# Designing an antibody Fv against ribosomal protein bL33m

The surface covered by this antibody is built mostly from β-strands, where aromatic and aliphatic side chains lie among basic and polar ones. It belongs to the large ribosomal subunit protein bL33m of placental mammals. None of the binders was made or assayed: all structures and outcomes were computed.

Target sequence: MFLSAVFFAKSKSKNILVRMVSEAGTGFCFNTKRNRLREKLTLLHYDPVVKQRVLFVEKKKIRSL

Starting design: VH: EVQLVESGGGLVQPGGSLRLSCAASGFSIDDYEIHWVRQAPGKGLEWVASIVLYVDMTYYADSVKGRFTISADTSKNTAYLQMNSLRAEDTAVYYCARVLSNTNLSFAYWGQGTLVTVSS VL: DIQMTQSPSSLSASVGDRVTITCRASQSVNNKLAWYQQKPGKAPKLLIYSASSLQSGVPSRFSGSRSGTDFTLTISSLQPEDFATYYCQQSLRLPDTFGQGTKVEIK

The predicted pose of the binder on its target:
């Protein structure tokens, strides 16, 4: 079934690995996955350099998963 | 609708072990921080541990570090708190909680709690 | 660790009274301050997040405010269902810490 196979093969489940960078300017970063069809991430997360939760913003795609 | 259901509490002797479960529904535990908070009888609230699956990080209060392990099984959408080397001061109602959002870490959703009693 | 000190420890008030509960942080927590209500035998319920934002489904008689490291929960007109213990909690630094609680009793 062409349409069924194409439809499932184009599902929104494809993930990418992205780099999250601390907005505290510490240079601390981490990687996380997201669906490539979703908008860029913003997360409130612990930055161990300043020892508090700060915003992390997605700066770049590392690779497809 | 978001729901959290704790289970696994009970009576245990000092030095014993117990595993608590937090079954989540209405959201994926991959997407939000899950926290354990406890309350000793007649006392206030104490944060115990958290798991942040989307970054593979766990955090612990000093009072439980080395004795408690927080984990999750994403296929069951369930978080766990493995409690080892239990002491009388660990006696409490244990709640699991989910944060409001990824940018607001207030505890918006709570289970009803499970009682752990550590007594000879 | 950031210590959260609530005052008073308990209070008694009449239905219709304006009630104010204060929480002081030992150091800055920015606006990462929440207020919870807990009734006996029940889980805590989030009332206020980000110091002053009202959680969905919470009556508008509840409000929160901040002045530096001092935070205030106000109930503008106390109702019989507001008999509970109230906790503040900071979520800026690990470990997350709670105030010791304020018990509100209806006269």
């Amino acid at each position: 079934m062409f349409l069924s196979a194409v439809f499932f093969a184009k599902s929104k489940s494809k993930n990418i690995l992205v780099r999250m960078v601390s907005e505290a300017g510490t240079g601390f970063c981490f990687n996380t996955k997201r669906n490539r069809l979703r908008e860029k991430l913003t997360l409130l997360h612990y930055d161990p350099v300043v020892k508090q939760r700060v915003l992390f913003v997605e700066k770049k795609k590392i690779r497809s998963l | 609708e978001v729901q959290l259901v704790e289970s696994g509490g009970g009576l245990v002797q000092p030095g014993g072990s117990l595993r608590l479960s937090c079954a989540a529904s209405g959201f994926s535990i991959d997407d939000y921080e899950i926290h354990w908070v406890r309350q000793a009888p007649g006392k206030g609230l104490e944060w115990v541990a958290s798991i942040v699956l989307y970054v593979d990080m766990t955090y612990y209060a000093d009072s439980v570090k080395g004795r408690f392990t927080i984990s999750a099984d994403t296929s069951k959408n369930t978080a766990y708190l493995q409690m080892n080397s239990l002491r009388a001061e660990d006696t409490a109602v244990y709640y699991c909680a989910r944060v409001l959002s990824n940018t607001n870490l207030s505890f918006a959703y709570w289970g009803q709690g499970t009682l752990v009693t550590v007594s000879s | 660790d950031i210590q959260m000190t609530q005052s008073p420890s308990s209070l008694s008030a009449s239905v219709g009274d304006r009630v104010t509960i204060t929480c002081r942080a030992s150091q800055s927590v920015n606006n990462k301050l929440a207020w919870y209500q807990q009734k006996p035998g029940k889980a805590p319920k989030l009332l206020i997040y980000s110091a002053s934002s009202l959680q969905s489904g919470v009556p508008s008689r509840f409000s929160g405010s901040r002045s530096g490291t001092d935070f205030t929960l106000t109930i503008s007109s106390l109702q019989p269902e507001d008999f509970a213990t109230y906790y503040c909690q900071q979520s800026l630094r690990l470990p997350d810490t709670f105030g010791q609680g304020t018990k509100v009793e209806i006269k």

Numbering is sequential along each chain. In the starting model, CDR-H2 lay against target Phe30, Thr32, Leu43 and His45, while CDR-H3 ran along Thr42 to Leu44. CDR-L3 covered target Tyr46 and Lys51 to Arg53, and light-chain Asp96 formed a salt bridge with that arginine. Each trial mutated the working design, meaning the best so far, and was compared with it.

## Trial 1: light-chain Ser91→Asn and Leu94→Phe

Light-chain Ser91 made a backbone hydrogen bond to target Arg53, and Leu94 packed on target Tyr46 and Arg53. After both mutations, predicted affinity stood about level with that of the working design, which stayed unchanged.

Asn91 kept the hydrogen bond, as main-chain bonding allows, while Phe94 only grazed Arg53. The larger ring apparently offered no better packing than leucine.

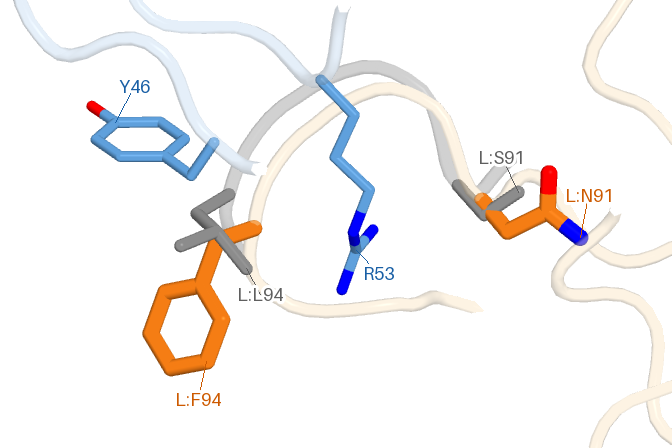
Light-chain Ser91→Asn and Leu94→Phe near target Tyr46 and Arg53, with old side chains gray, new ones orange and target residues blue. Here and below, any dashes link polar atoms that lie close in one sampled model; a bond that most other predictions lack is treated as absent in the text.

## Trial 2: heavy-chain Tyr54→Phe and light-chain Asn30→Glu

Heavy-chain Tyr54 made a backbone hydrogen bond to target Thr32 and packed on Leu43; light-chain Asn30 just brushed target Gln52. The pair was predicted to benefit binding and was carried forward.

Phe54 kept both contacts without the hydroxyl, and Glu30 hydrogen-bonded to Gln52. Glutamate's longer reach plausibly helped, although neither mutation was tried alone.

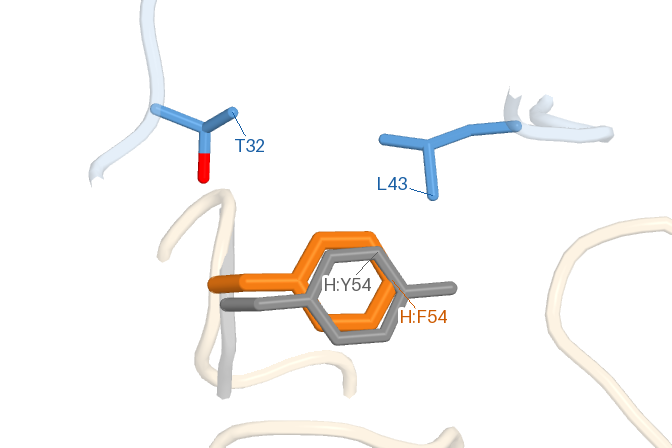
Heavy-chain Tyr54→Phe beside target Thr32 and Leu43.

## Trial 3: heavy-chain Tyr59→Gly and light-chain Leu92→Ile

Heavy-chain Tyr59 hydrogen-bonded to and packed on target His45. Light-chain Leu92 packed on target Gln52 and paired backbones with Arg53. With these mutations the modelled complex was far weaker, and they were dropped.

No reliable binding geometry emerged. Glycine removes the whole aromatic contact, and isoleucine branches next to a hydrogen-bonded backbone; either could have been costly.

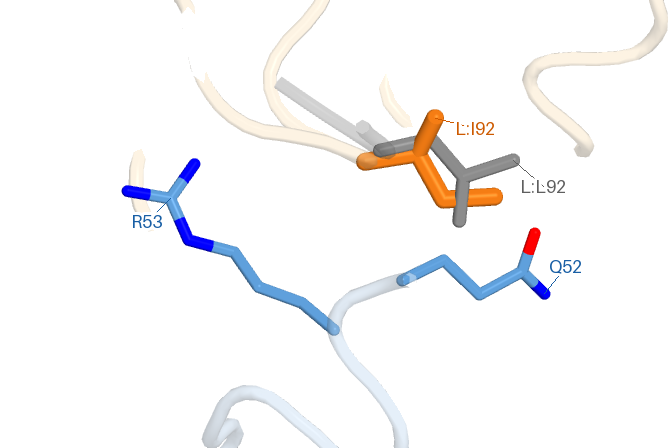
Light-chain Leu92→Ile beside target Gln52 and Arg53.

## Trial 4: heavy-chain Tyr59→Arg and light-chain Ser91→Asp

Heavy-chain Tyr59 again started against target His45, and light-chain Ser91 bonded to target Arg53. The computed verdict on binding was unfavorable, so the working design stood.

The variant could not be placed with confidence. Arginine may suit a basic target poorly, and an aspartate near Arg53 was evidently no guarantee of a useful salt bridge.

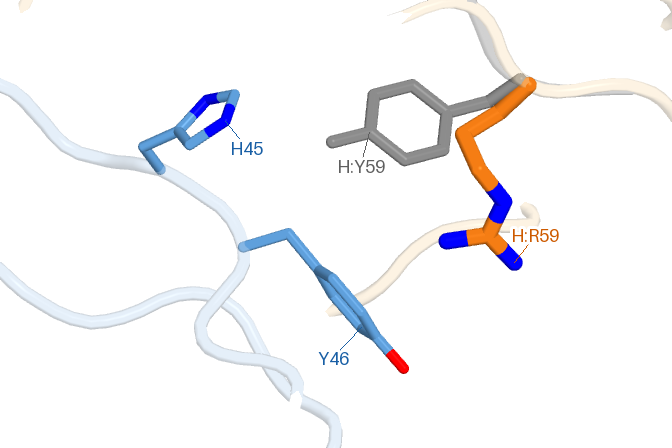
Heavy-chain Tyr59→Arg laid onto the earlier design's pose, with target His45 and Tyr46.

## Trial 5: heavy-chain Leu53→His and Met57→Phe

In CDR-H2, Leu53 had no steady target contact and Met57 only skimmed target His45. Predicted binding improved, and both mutations entered the working design.

Phe57 packed on target Phe30 and His45, while His53 made no steady contact in this model. Heavy-chain Phe54 lost its bond to target Thr32, and Val55 its packing on His45. A ring settling against two target rings is the likeliest source of the gain, though it was not isolated.

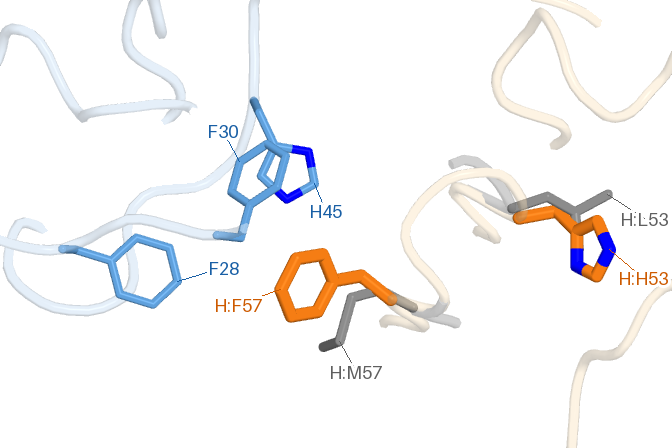
Heavy-chain Leu53→His and Met57→Phe, with target Phe28, Phe30 and His45.

## Trial 6: heavy-chain Leu105→Arg and light-chain Ser91→Leu

Heavy-chain Leu105 packed on target Leu44 and Arg53, the arginine also bonded by light-chain Ser91. Predicted affinity fell far below that of the working design, and the pair was discarded.

The model gave no dependable arrangement. Arg105 would bring positive charge beside Arg53, and Leu91 might crowd the same spot.

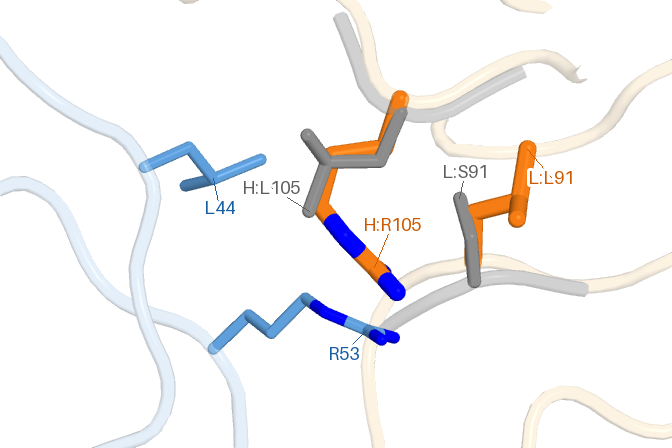
Heavy-chain Leu105→Arg and light-chain Ser91→Leu laid onto the earlier design's pose, near target Leu44 and Arg53.

## Trial 7: heavy-chain Val52→Thr and Asn104→Val

Heavy-chain Val52 packed on target His45, whereas Asn104 had no steady partner on the target. The mutations were predicted to be strongly beneficial, and this variant became the working design.

Thr52 only grazed His45, and Val104 made no steady contact. Heavy-chain Phe54 moved from target Leu43 to Lys33, and heavy-chain Tyr59 lost its hydrogen bond to His45. These contacts do not explain so large a gain; altered loop shape is one possibility.

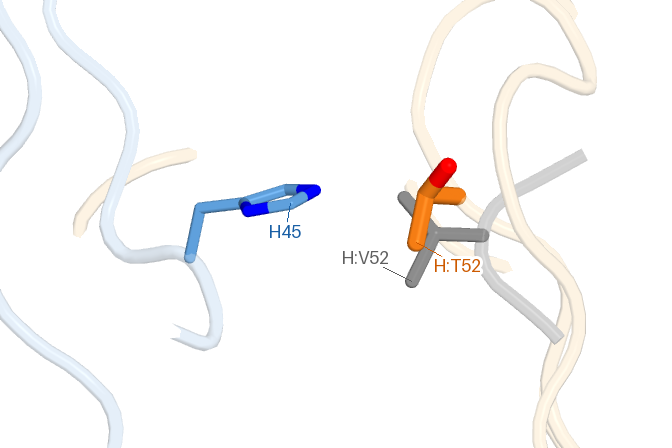
Heavy-chain Val52→Thr beside target His45.

## Trial 8: heavy-chain Leu100→Arg and Asn102→Leu

Heavy-chain Leu100 made no steady target contact; Asn102 packed on target Leu43 and paired backbones with Leu44. The resulting complex was predicted to be weaker and was set aside.

Leu102 kept both contacts, and Arg100 found no partner. CDR-H2 gained packing on target Phe30 and Thr32, but a salt bridge that the working design made between heavy-chain Asp31 and target Arg38 disappeared. That loss may have outweighed the added packing.

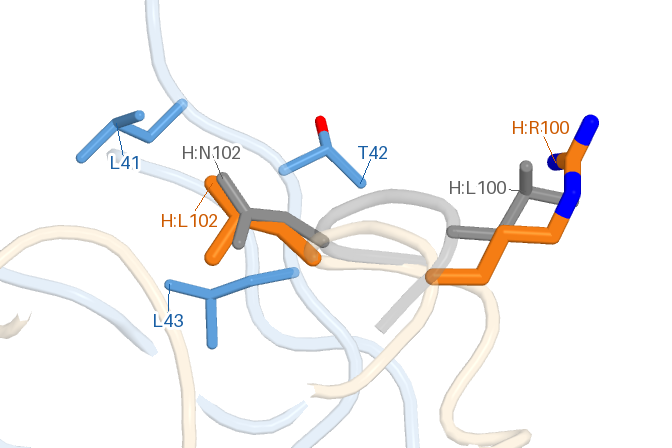
Heavy-chain Leu100→Arg and Asn102→Leu, with target Leu41, Thr42 and Leu43.

## Trial 9: heavy-chain Asn102→Leu and light-chain Lys32→Gln

Heavy-chain Asn102 lay along target Leu43 and Leu44, and light-chain Lys32 packed on Leu44. The predicted effect on binding was unfavorable, and neither mutation was kept.

Leu102 again preserved the contacts, and heavy-chain Thr103 gained packing on Leu43, but Gln32 scarcely reached Leu44. Lysine's long hydrocarbon stem probably covers that leucine better.

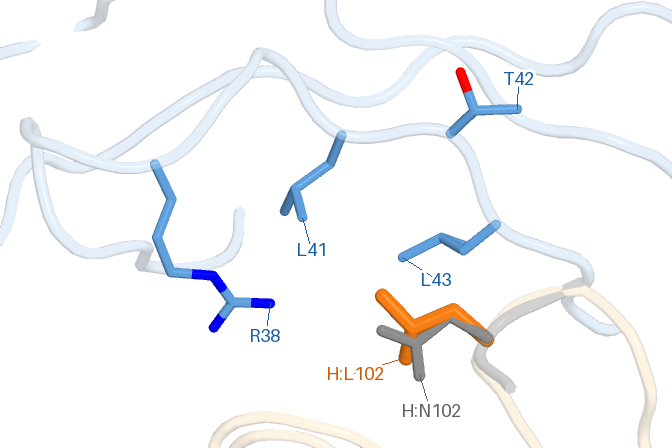
Heavy-chain Asn102→Leu, with target Arg38, Leu41, Thr42 and Leu43.

## Trial 10: heavy-chain Glu33→Asp and light-chain Lys32→Gln

Heavy-chain Glu33 lightly touched target Leu44, on which light-chain Lys32 packed. Computed binding deteriorated, leaving the working design in place.

Asp33 had no steady contact and Gln32 again only brushed Leu44, although heavy-chain Thr52 gained packing on target His45. Shortening both side chains probably left Leu44 less well covered.

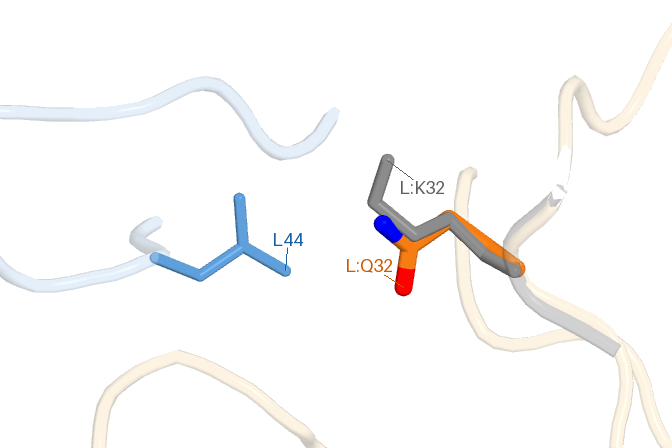
Light-chain Lys32→Gln beside target Leu44.

## Trial 11: heavy-chain Ser101→Thr and Asn102→Leu

Heavy-chain Ser101 had no steady target contact, while its neighbor Asn102 engaged target Leu43 and Leu44. Expected affinity stood far below that of the working design, so the variant was dropped.

Thr101 found no partner and Leu102 kept the old contacts. Heavy-chain Phe54 returned from target Lys33 to Leu43, and Val55 packed on target Phe30 and Thr32. The contacts do not account for so large a drop, but every variant carrying Leu102 fared worse, suggesting that asparagine suits this loop better.

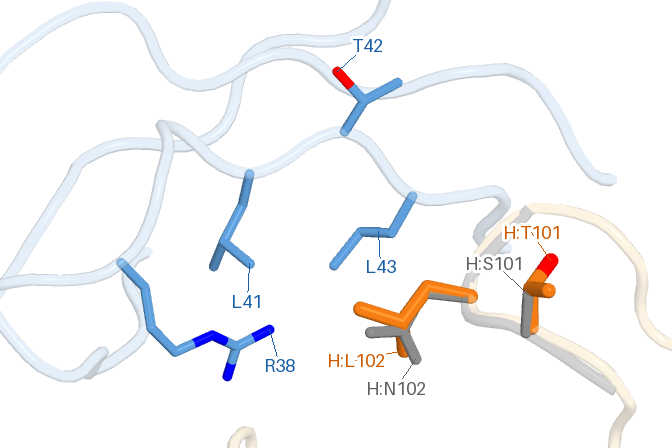
Heavy-chain Ser101→Thr and Asn102→Leu, with target Arg38 and Leu41 to Leu43.

## Trial 12: heavy-chain His53→Ala and light-chain Ser91→Thr

In the working design, heavy-chain His53 now hydrogen-bonded to target Thr32 and packed on Leu43; light-chain Ser91 bonded to target Arg53. The pair was predicted to be highly detrimental and was rejected.

Thr91 kept its bond, but Ala53 lost both contacts. Heavy-chain Phe54 took them over and left target Lys33, while heavy-chain Phe57 and Tyr59 came off target Phe30 and Tyr46, respectively. A new salt bridge from heavy-chain Glu33 to Arg53 did not compensate. Histidine may help hold CDR-H2 in position.

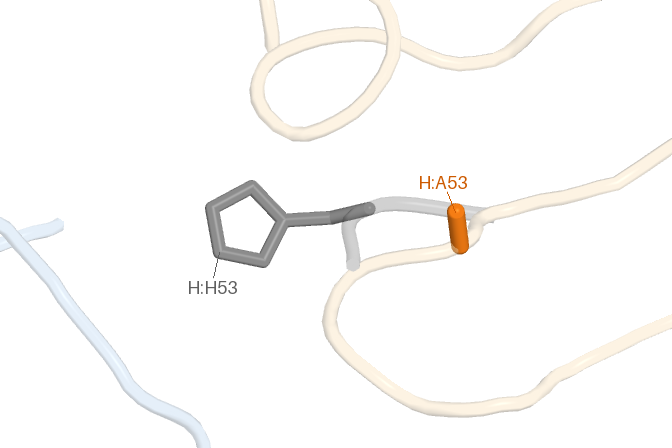
Heavy-chain His53→Ala, with the old binder laid onto the new pose and no target residue close enough to draw.

## Trial 13: heavy-chain Tyr59→Phe and Leu105→Val

Heavy-chain Tyr59 by now packed on target Tyr46, and Leu105 on target Leu44 and Arg53. With these conservative mutations the modelled complex was weaker, and they were not retained.

Both new residues kept those contacts, but heavy-chain Phe54 lost target Lys33 and light-chain Leu94 lost Arg53. Removing a hydroxyl and shortening a side chain may have subtly loosened the fit.

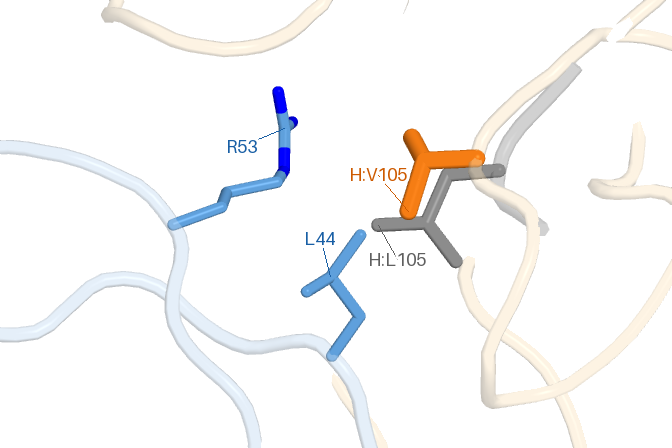
Heavy-chain Leu105→Val beside target Leu44 and Arg53.

## Trial 14: heavy-chain Asp56→Ser and Leu105→Arg

Heavy-chain Asp56 hydrogen-bonded to target Thr32, and Leu105 rested on target Leu44 and Arg53. The computed verdict was strongly unfavorable, and the working design remained.

As with the earlier Arg105 variant, no trustworthy complex was obtained. Repulsion from Arg53 would fit both results, though losing the aspartate may also have mattered.

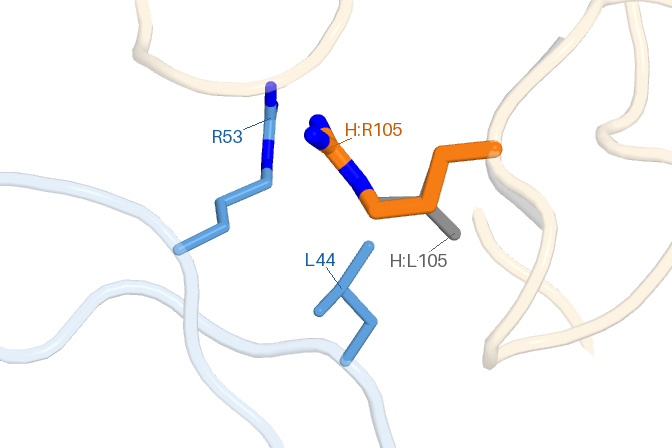
Heavy-chain Leu105→Arg laid onto the earlier design's pose, near target Leu44 and Arg53.

## Trial 15: heavy-chain Phe54→Lys and Tyr59→Val

Heavy-chain Phe54 packed on target Asn15 and Lys33, and Tyr59 on target Tyr46. Predicted binding deteriorated sharply, so both mutations were abandoned.

The binder's placement was uncertain. Two aromatic surfaces had gone at once, and Lys54 would probably face like charges at target Lys33 and Arg34.

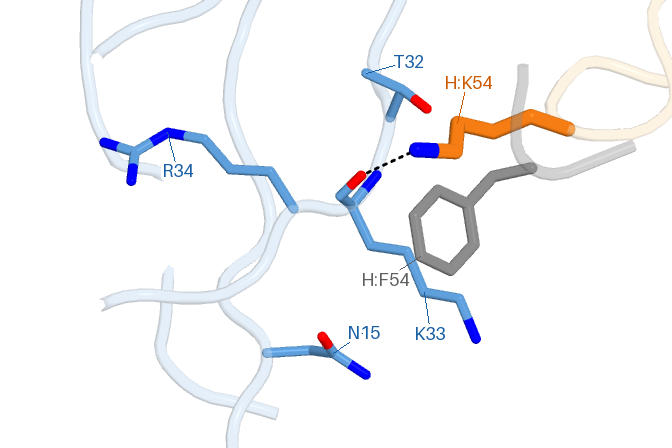
Heavy-chain Phe54→Lys, with target Asn15, Thr32, Lys33 and Arg34.

## Trial 16: heavy-chain Asn102→Tyr and light-chain Leu94→Asp

Heavy-chain Asn102 sat against target Leu43 and Leu44; light-chain Leu94 packed on target Tyr46 and Arg53. Modelled affinity stood far below that of the working design, which was retained.

No convincing docked structure resulted. Tyrosine may be too bulky at position 102, and aspartate lacks the nonpolar surface shared by leucine and the tolerated phenylalanine at position 94.

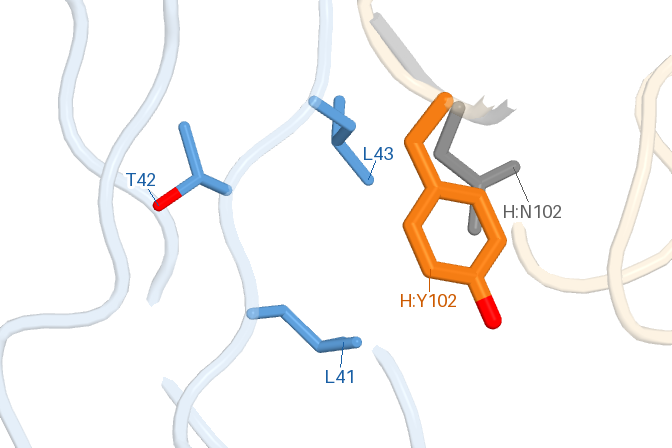
Heavy-chain Asn102→Tyr beside target Leu41, Thr42 and Leu43.

## Trial 17: heavy-chain Phe54→Ile and light-chain Arg93→Asp

Heavy-chain Phe54 lay on target Asn15 and Lys33. Light-chain Arg93 hydrogen-bonded to the backbone of target Lys51 and packed on Gln52. The pair was predicted to harm binding greatly and was not adopted.

Ile54 packed on target Thr32 instead, and Asp93 made only glancing contacts. Light-chain Glu30 lost its bond to Gln52, while heavy-chain Thr103 gained packing on target Leu43. Arginine's reach and hydrogen-bond donors may matter more here than matching the target's positive charge.

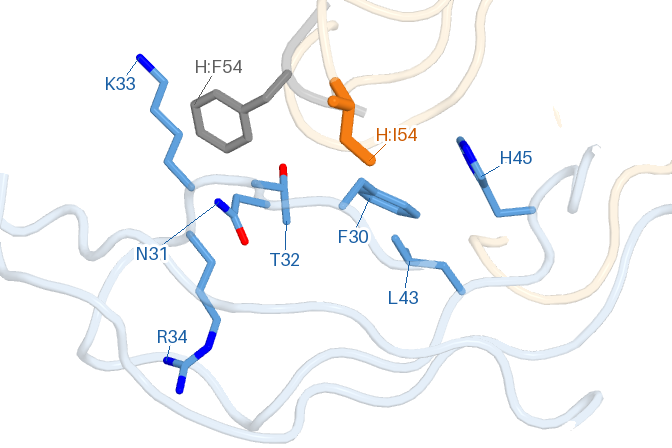
Heavy-chain Phe54→Ile, with target Phe30 to Arg34, Leu43 and His45.

## The resulting design

The best design came from trial 7 and carried heavy-chain Val52→Thr, Leu53→His, Tyr54→Phe, Met57→Phe and Asn104→Val, plus light-chain Asn30→Glu. Its interface was modelled confidently, and it was predicted to bind far better than the starting design.

Final design: VH: EVQLVESGGGLVQPGGSLRLSCAASGFSIDDYEIHWVRQAPGKGLEWVASITHFVDFTYYADSVKGRFTISADTSKNTAYLQMNSLRAEDTAVYYCARVLSNTVLSFAYWGQGTLVTVSS VL: DIQMTQSPSSLSASVGDRVTITCRASQSVENKLAWYQQKPGKAPKLLIYSASSLQSGVPSRFSGSRSGTDFTLTISSLQPEDFATYYCQQSLRLPDTFGQGTKVEIK

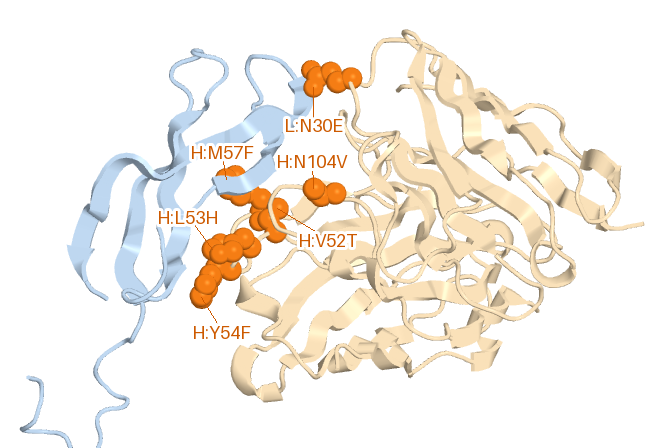
The final complex, with the target pale blue, the binder pale orange and side chains that differ from the start as orange spheres.

## What this target wants from a binder

The predictions favored a ring-rich heavy-chain CDR-H2: His53 at target Thr32 and Leu43, Phe54 on Asn15 and Lys33, Phe57 on Phe30 and His45, and Tyr59 on Tyr46. Heavy-chain Thr52 and Val104 accompanied the largest predicted gain despite little direct contact.

The favored design also paired backbones, heavy-chain Asn102 with target Leu44 and light-chain Leu92 with target Arg53. Heavy-chain Leu105 and light-chain Lys32 covered Leu44, while light-chain Ser91, Leu94 and Asp96 met Arg53 with a hydrogen bond, nonpolar packing and a salt bridge. Around them, heavy-chain Asp31 and Asp56 engaged target Arg38 and Thr32, and light-chain Glu30 and Arg93 held target Gln52 and Lys51.

Because mutations came in pairs, individual preferences remain inferences. The predictions argued against positive charge at heavy-chain 54, 59 or 105, leucine or tyrosine at heavy-chain 102, and shorter side chains around target Leu44. They also disfavored aspartate at light-chain 91, 93 or 94: even on this basic target, acids appeared useful only where they could reach a partner without sacrificing an existing contact.